Notes on a minibinder against D-alanyl-D-alanine carboxypeptidase

The target was a D-alanyl-D-alanine carboxypeptidase from Desulfocapsaceae, possibly a single domain of it. All structures here were modelled, and every statement about binding is a prediction drawn from those models, with nothing measured.

Target sequence: MVIDGFYYIVPAPWAGNKIEAPALSSDSFRQVPAELTYNRTNIYVHSIALPPLLAMLDRAREDGVELLVESGYRSERYQRTIFKRMMAQGRIFTDIIRYVAPPGYSQHALGTAVDFHPSNWRFADTRAYAWLQENAAAFSFKETYSRSNKRNMPWEAWHWNYCGK

Starting design: SAEEEVLEIFEDALKELGVDISDEESLKEFRKFVISDLLDGGSYPSEEDAIEAAKDIREYMKENPPKNLEDAKKIISLQSR

The two are predicted to dock like this:
């Protein structure tokens, strides 16, 4: 991949997990209701993912579990901007990608992925994570980077992707 | 100020693209949204970075013209994150 005119080889494990995000117009996206977001932020998901997301969160609430969306769609343009900044601050590419998806490798660019709050390692110890493990499949959501994921990626208990139609 | 510069970037672009910005209430809400999204939202570590983002989103809008102010807000939100 190219950043600011310099070529970077994307190594394993990312190399086998490139995301082919189509060019999507703004009409393909729907806003997550602010009350279902952490900090009442402007979060969007692909239109095909919003109804099953809402149904899942409603079922979680009925079961006494609160799920708040912290991140949804993230553009490839924004991902490139973040990388340019980190590298300008002296961080090396190979260090950044240990924890941050390179441009073209984030499922958030599809609009079907959500990160639940807290979007860090602590999520794995929550009742919400246990609930998602038992229930998310009924709504076509999958844990992309599960503890034993076949992508050889670090575990991200907070990251769930809509895989339905 | 950074606020004035970011707002000028988007308002000038919208006028050039033929988007109607004459409704006072809609424009006021658009301005509040832009400031909140790019400057107050924590997505950018400095005002200079937010201004650069506004310039990049302006270029995106030239290729993907907003239909109206509501669509412009949506585009800014989608492209600022």
């Amino acid at each position: 991949m190219v950043i600011d005119g310099f070529y970077y080889i994307v190594p394993a494990p990312w190399a086998g997990n490139k995301i082919e995000a189509p060019a999507l117009s703004s009409d393909s996206f729907r806003q997550v209701p602010a009350e279902l977001t952490y900090n009442r932020t402007n979060i969007y998901v692909h239109s095909i993912a919003l109804p099953p997301l809402l149904a899942m969160l409603d079922r979680a609430r009925e079961d006494g579990v609160e799920l708040l969306v912290e991140s949804g769609y993230r553009s490839e343009r924004y991902q490139r901007t973040i990388f340019k900044r980190m590298m300008a601050q002296g961080r090396i590419f190979t260090d950044i990608i240990r924890y941050v998806a390179p441009p073209g490798y984030s499922q958030h660019a599809l609009g079907t992925a959500v990160d639940f709050h807290p979007s860090n390692w602590r999520f794995a110890d929550t009742r919400a994570y246990a609930w998602l493990q038992e229930n998310a499949a009924a709504f076509s959501f999958k844990e992309t980077y599960s503890r034993s994921n076949k992508r050889n990626m670090p575990w991200e208990a907070w990251h769930w992707n809509y895989c339905g139609k | 100020s950074a606020e004035e510069e970011v707002l000028e970037i988007f308002e000038d672009a919208l006028k050039e693209l033929g988007v109607d910005i004459s409704d006072e209430e809609s424009l006021k809400e658009f301005r509040k949204f832009v400031i909140s999204d790019l400057l107050d939202g924590g997505s950018y570590p400095s005002e200079e970075d937010a201004i650069e983002a506004a310039k990049d989103i302006r270029e995106y809008m030239k290729e993907n013209p907003p239909k109206n102010l509501e669509d412009a807000k949506k585009i800014i939100s989608l492209q600022s994150r």

Target residues are labelled as such, and all others belong to the binder. The 81-residue helical design sat with its fourth helix against target S26, F29, Y44 and Y73, and L78 touched that whole patch. From the third helix, D49 and D56 formed salt bridges with target R85 and R77, respectively. The preceding loop, S43 to P45, lay along target R77, Y78 and R85, while K67 in another loop paired with target D27. This design was the first running best.

The first variant combined P45A, L78K and Q79E. P45 had rested on target R85, L78 on the largely aromatic patch, and the Q79 backbone had hydrogen-bonded to target R77. Computed binding went down sharply, and the binder could not be placed reliably. A charged lysine among aromatic rings was a plausible cause, though the three swaps were not separated.

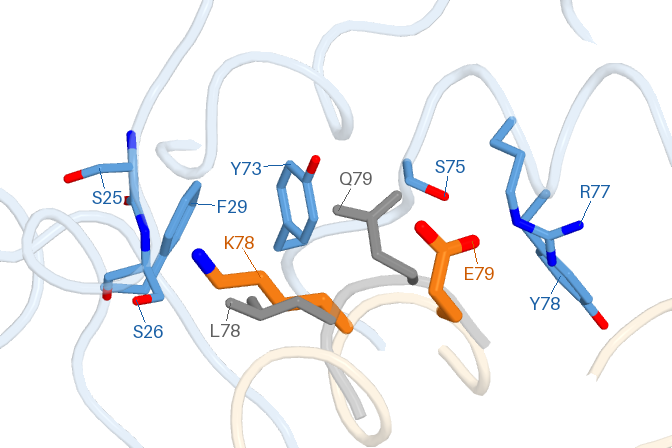
L78K and Q79E are laid onto the earlier pose near target F29, Y73 and R77, with old side chains gray, new ones orange and target residues blue. Only one of the repeated predictions is pictured each time, with dashes for its possible hydrogen bonds; a bond that most other predictions lack is treated as absent in the text.

Next came D49W, D56Q and K74V. The aspartates had paired with target R85 and R77, while K74 had touched target S26, F29 and Y44 and hydrogen-bonded to the target backbone. The modelled interface deteriorated badly, leaving no trustworthy pose. Removing both acids facing the arginines may have been responsible, but the effect of each swap was unknown.

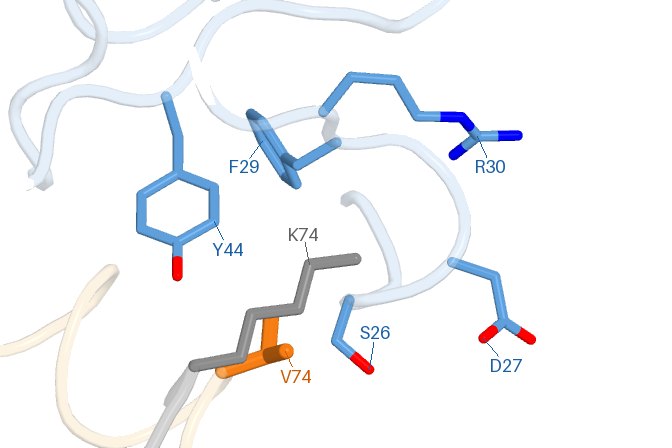
K74V is shown with target S26, F29, R30 and Y44.

S43A and L78M changed a loop serine whose backbone bonded to target Y78 and the leucine on the aromatic patch. Computed binding stayed about level, and neither swap was kept. A43 only grazed target Y78, while M78 held target F29, Y44 and Y73 but lost target S26. A flexible hydrophobic side chain apparently could stand in for leucine.

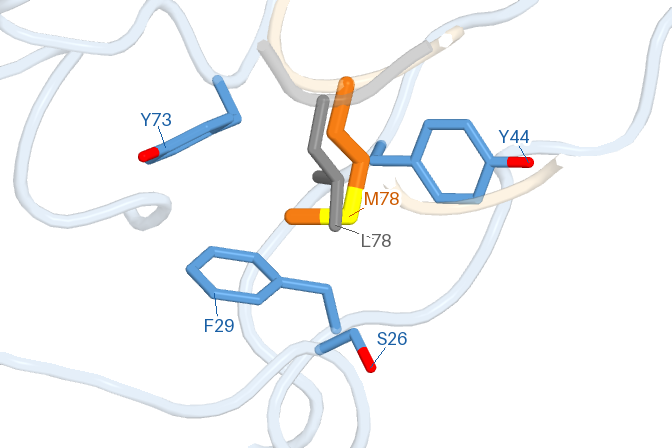
L78M is shown against target S26, F29, Y44 and Y73.

F33Y altered a second-helix residue that had just brushed target N42, and D49L replaced the acid paired with target R85. The modelled interface was about as good as before, so the start remained the running best. Y33 settled against target N42 and L49 against target T81 and R85; D37 also bonded to target N42, and Y60 reached target R77. These gains may have offset the lost salt bridge.

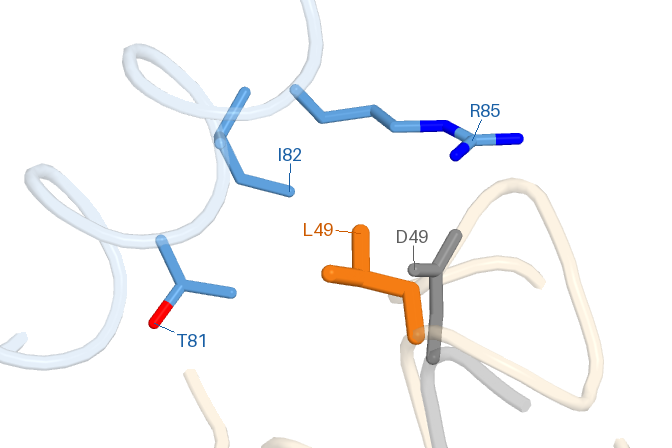
D49L appears beside target T81, I82 and R85.

In the fourth helix, I75N and S77H replaced residues that had lightly touched target S26 and leaned on target Y44, respectively. The pair was predicted to weaken binding. With no dependable pose, the reason stayed open: asparagine suits helices poorly, and histidine may have crowded the tyrosine.

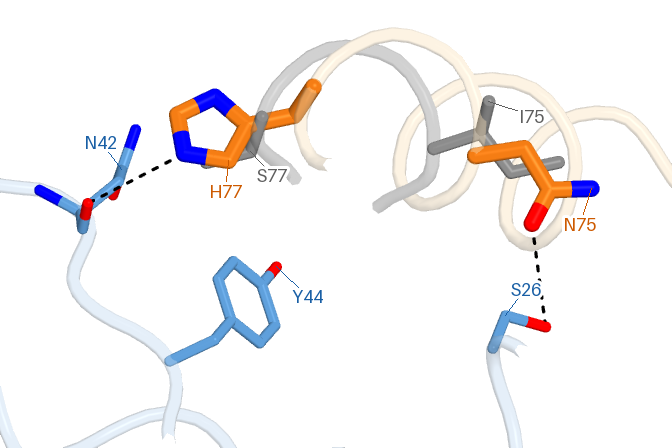
S77H and I75N are drawn with target S26, N42 and Y44.

At the C-terminus, Q79N was paired with R81Q. Q79 had bonded through its backbone to target R77, and R81 had lain loosely near target N42 and S75. Computed binding was essentially unchanged, and the swaps were set aside. N79 kept the backbone bond, Q81 hydrogen-bonded to target N42 and S75, and D49 paired with target K84. S43 and Y44 lost contact with target Y78, however, so gains and losses seemingly cancelled.

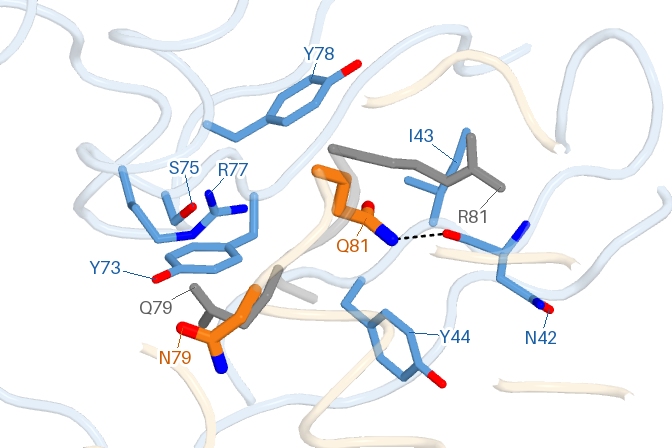
R81Q and Q79N are shown near target N42, S75 and R77.

The next variant carried G41S, D56E and K74V. G41, in a loop, had made no lasting contact; D56 had paired with target R77; and K74 had lain on target S26, F29 and Y44, near target R30. The modelled interface improved greatly, and this became the running best. E56 kept the salt bridge, V74 sat against target S26 and Y44, and S41 had no steady partner, while F33 and D37 engaged target N42. Valine probably relieved repulsion from target R30, and glutamate may have reached its partner more easily. K74V had also been in the second variant, so it was no guarantee by itself.

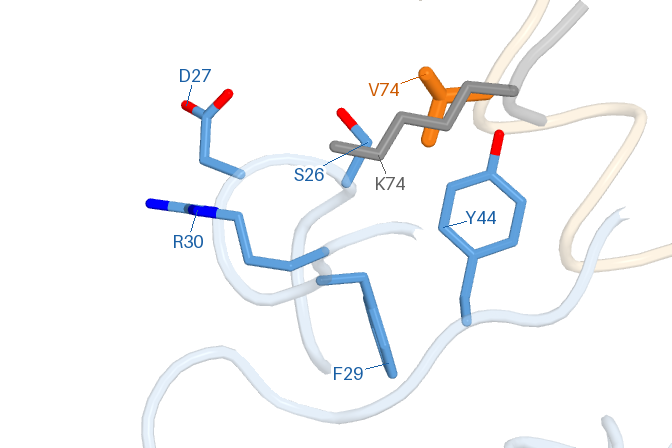
K74V is drawn among target S26, D27, F29, R30 and Y44.

On this new background, L78R and Q79H replaced the leucine on the aromatic patch and its neighbor, whose backbone bonded to target R77. The combination was computed to be highly unfavorable and gave no credible pose. As with lysine, a charge at position 78 seemed ill suited to a nonpolar surface.

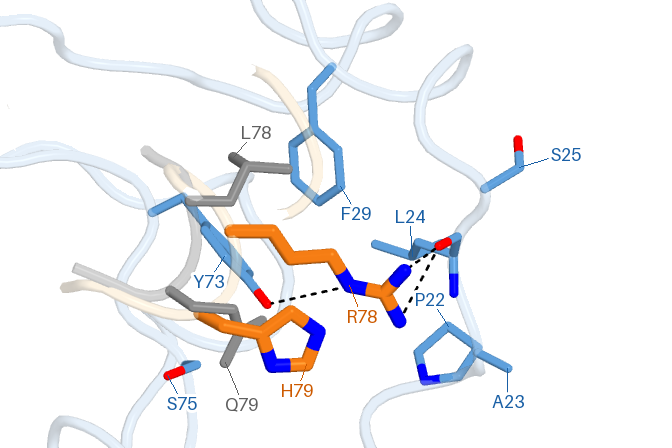
L78R and Q79H appear with target L24, F29, Y73 and S75.

I35V in the second helix and E47K in the third changed residues with no persistent target contact. Computed binding went up, and both swaps were carried forward. Neither new residue engaged the target, although the Q79 backbone gained a bond to target S75 and D49 stopped resting on target R85. The contacts did not explain the gain.

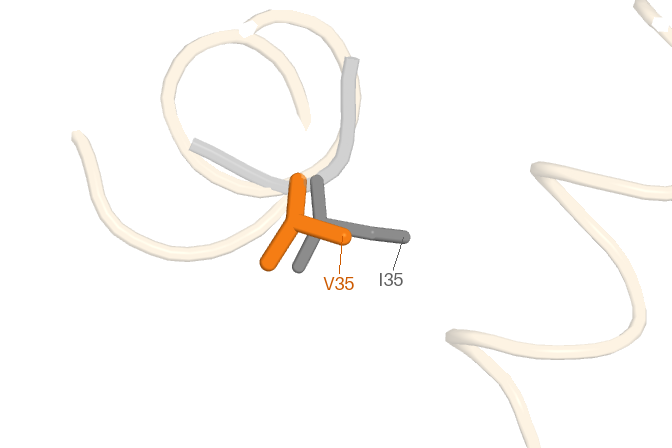
I35V is shown with no target residue close enough to draw.

D37Q, S43D and V74I followed. D37 had hydrogen-bonded to target N42, S43 had lain against target Y78, and V74 had touched target S26 and Y44. Together the swaps were predicted to weaken binding substantially. Q37 scarcely reached target N42, the D43 backbone bonded to target R85 instead, and I74 kept only target Y44. F33 also left target Q31 and N42, and I57 left target R77, suggesting a loosening that a new salt bridge from E52 to target K84 could not repay.

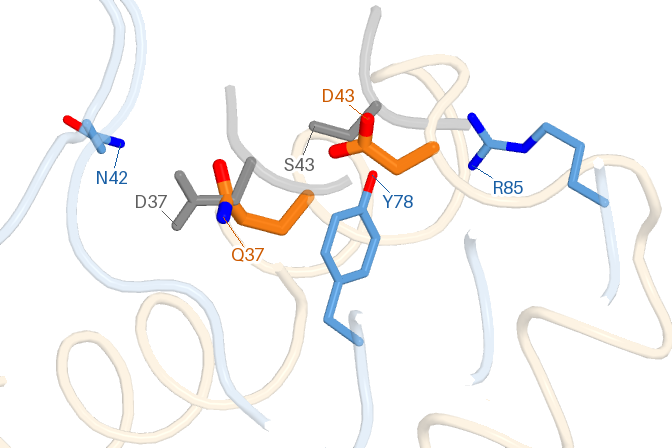
S43D and D37Q are shown with target N42, Y78 and R85.

Another variant joined S36D, at a serine skimming target N42, to the reversions E56D and V74K, at residues facing target R77 and target S26 and Y44. Computed binding went down steeply. D36 had no stable contact, D56 kept the salt bridge, and K74 regained its backbone bonds along with its closeness to target R30. F33 and D37 lost their packing against target N42. This supported the idea that E56, V74 or both mattered, though S36D could have contributed.

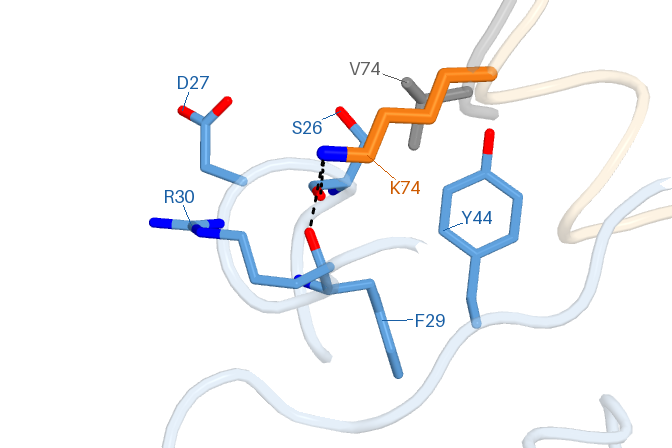
V74K appears beside target S26, F29, R30 and Y44.

S41H, Q79D and R81V were tried together. In the running best, S41 grazed target T41, the Q79 backbone bonded to target S75 and R77, and R81 engaged target N42, S75 and Y78. The modelled interface deteriorated severely, with no reliable placement of the binder. Disturbing the hydrogen bonds of the C-terminal end was one possible cause.

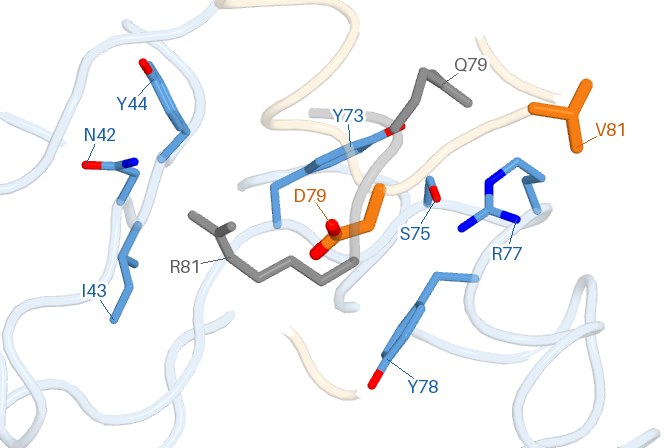
R81V and Q79D are laid onto the earlier pose near target N42, S75, R77 and Y78.

E56M and L78F replaced the acid paired with target R77 and the leucine among the aromatic rings. The pair was computed to be very unfavorable, and the pose was too uncertain to read. Methionine cannot form a salt bridge, and a rigid phenyl ring may not have fitted where leucine did.

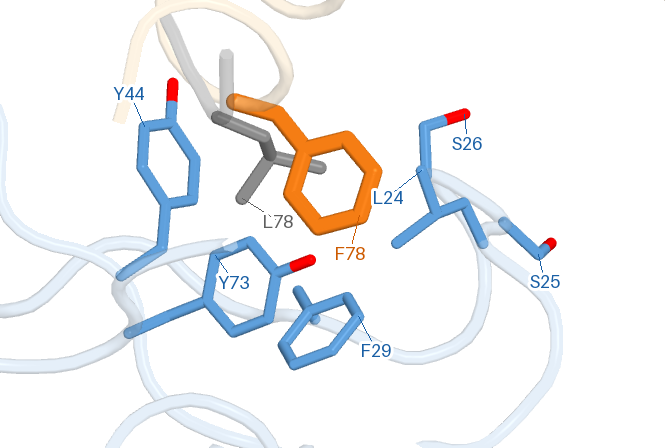
L78F is drawn against target L24, F29, Y44 and Y73.

Then came E52V, I57V and V74A. E52 had no regular partner, I57 had pressed on target R77, and V74 on target S26 and Y44. Computed binding went down by a wide margin, and no convincing pose emerged. Trimming two hydrophobic side chains may have left gaps at the interface.

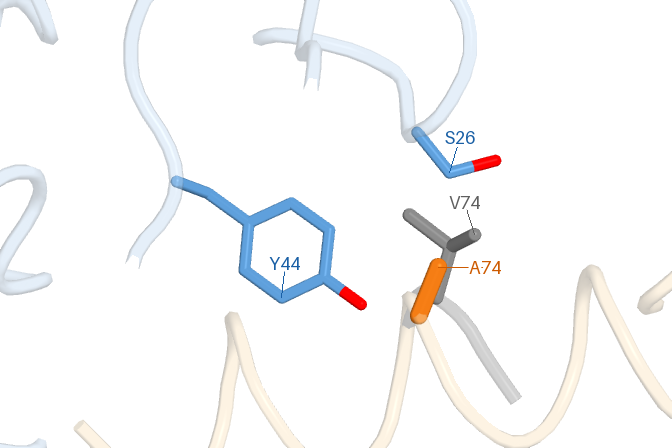
V74A is shown with target S26 and Y44.

A53F, E56P and D71S changed an alanine at the edge of target R77, the acid paired with that arginine, and an aspartate hydrogen-bonded to target S26. They were predicted to weaken binding greatly, and the binder's position was unresolved. Proline removed the charge and probably distorted the third helix, though the other swaps may have added to the loss.

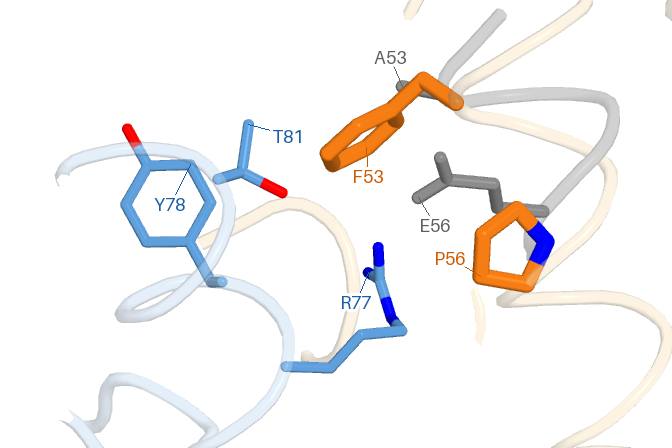
E56P and A53F appear near target R77, Y78 and T81.

Y44F was then paired with E56P. The binder's Y44 had hydrogen-bonded to target R77 and rested on target Y78, while E56 held the same arginine. The modelled interface deteriorated markedly and gave no usable pose. Losing both the hydroxyl and the acid likely left target R77 short of polar partners, but the proline prevented any judgment of Y44F alone.

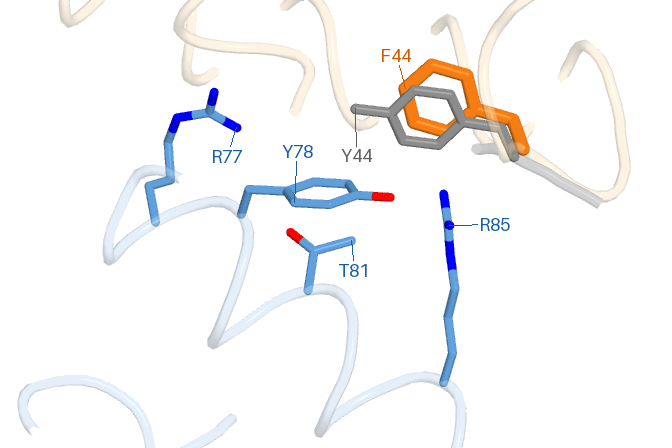
Y44F is drawn with target R77, Y78, T81 and R85.

S41K and Q79M replaced the serine brushing target T41 and the glutamine whose backbone bonded to target S75 and R77. This variant was computed to be strongly unfavorable. K41 found no steady partner, yet M79 kept the backbone bonds and reached target L24, and E56 gained a salt bridge to target R80. The cost may have lain in the second helix, where F33 left target Q31 and N42 and D37 lost its bond to target N42.

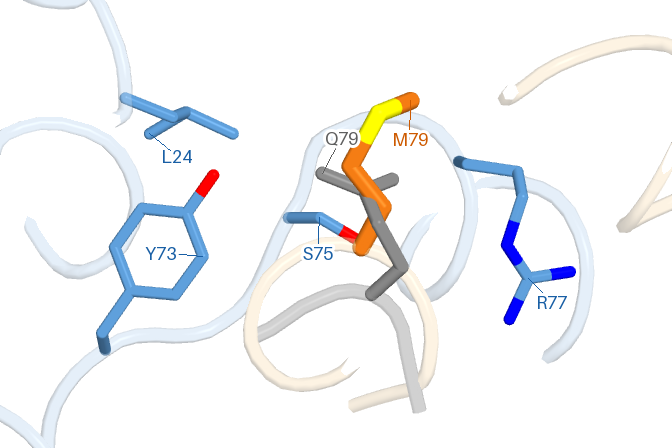
Q79M is shown beside target L24, Y73, S75 and R77.

S43L and Y60L changed the loop serine on target Y78 and a third-helix tyrosine with no sustained contact. The modelled interface improved, and both swaps were kept. L43 stayed against target Y78 and added a backbone bond to target R85. L60 and E56 packed against target R77, D71 bonded to the backbone of target S26, and I75 reached target S25. Covering the nonpolar stem of target R77 may have helped, and the gains evidently outweighed the loss of F33 and D37 packing around target N42.

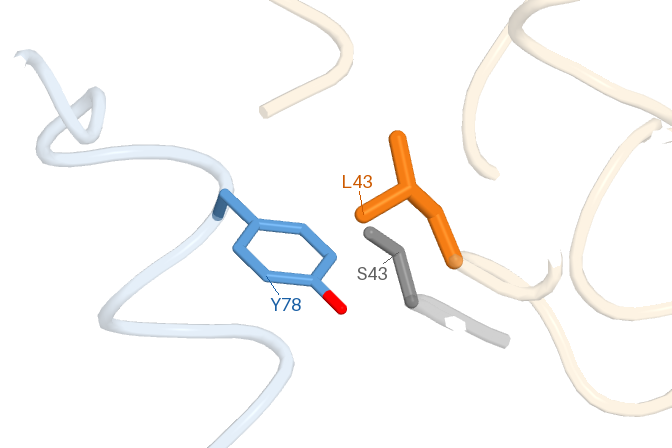
S43L is shown next to target Y78.

That variant was the overall best, carrying I35V, G41S, S43L, E47K, D56E, Y60L and K74V. Its computed binding was far above that of the start, and its interface was predicted with confidence.

Final design: SAEEEVLEIFEDALKELGVDISDEESLKEFRKFVVSDLLDSGLYPSKEDAIEAAKEIRELMKENPPKNLEDAKVIISLQSR

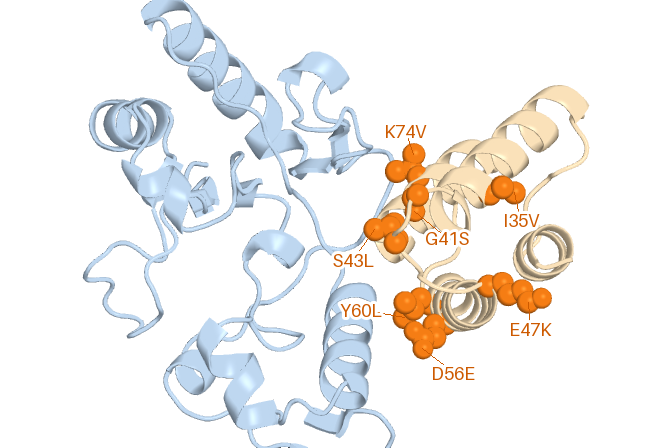
The whole final complex is shown with the target pale blue, the binder pale orange and side chains that differ from the start as orange spheres.

The predictions favor a binder that covers two areas of this target. On the patch of target L24, F29, Y44 and Y73, they favor leucine at position 78, with methionine tolerated, supported by V74 and I75, while K67 and D71 supply polar partners for target D27 and S26. Around target R77, they favor glutamate at 56, a hydrogen-bonding tyrosine at 44 and aliphatic side chains at 57 and 60, with L43 and P45 lying on target Y78 and R85. Backbone bonds from positions 79 and 81 tie the chain's end to target S75, and uncharged amide side chains were tolerated at both.

The predictions argue against a positive charge or an aromatic ring at 78, an acid at 79, loss of the acid at 56, and lysine at 74 near target R30. Variants with alanine or isoleucine at 74 also fared poorly. Every variant carried several swaps, so these preferences are inferences from combinations.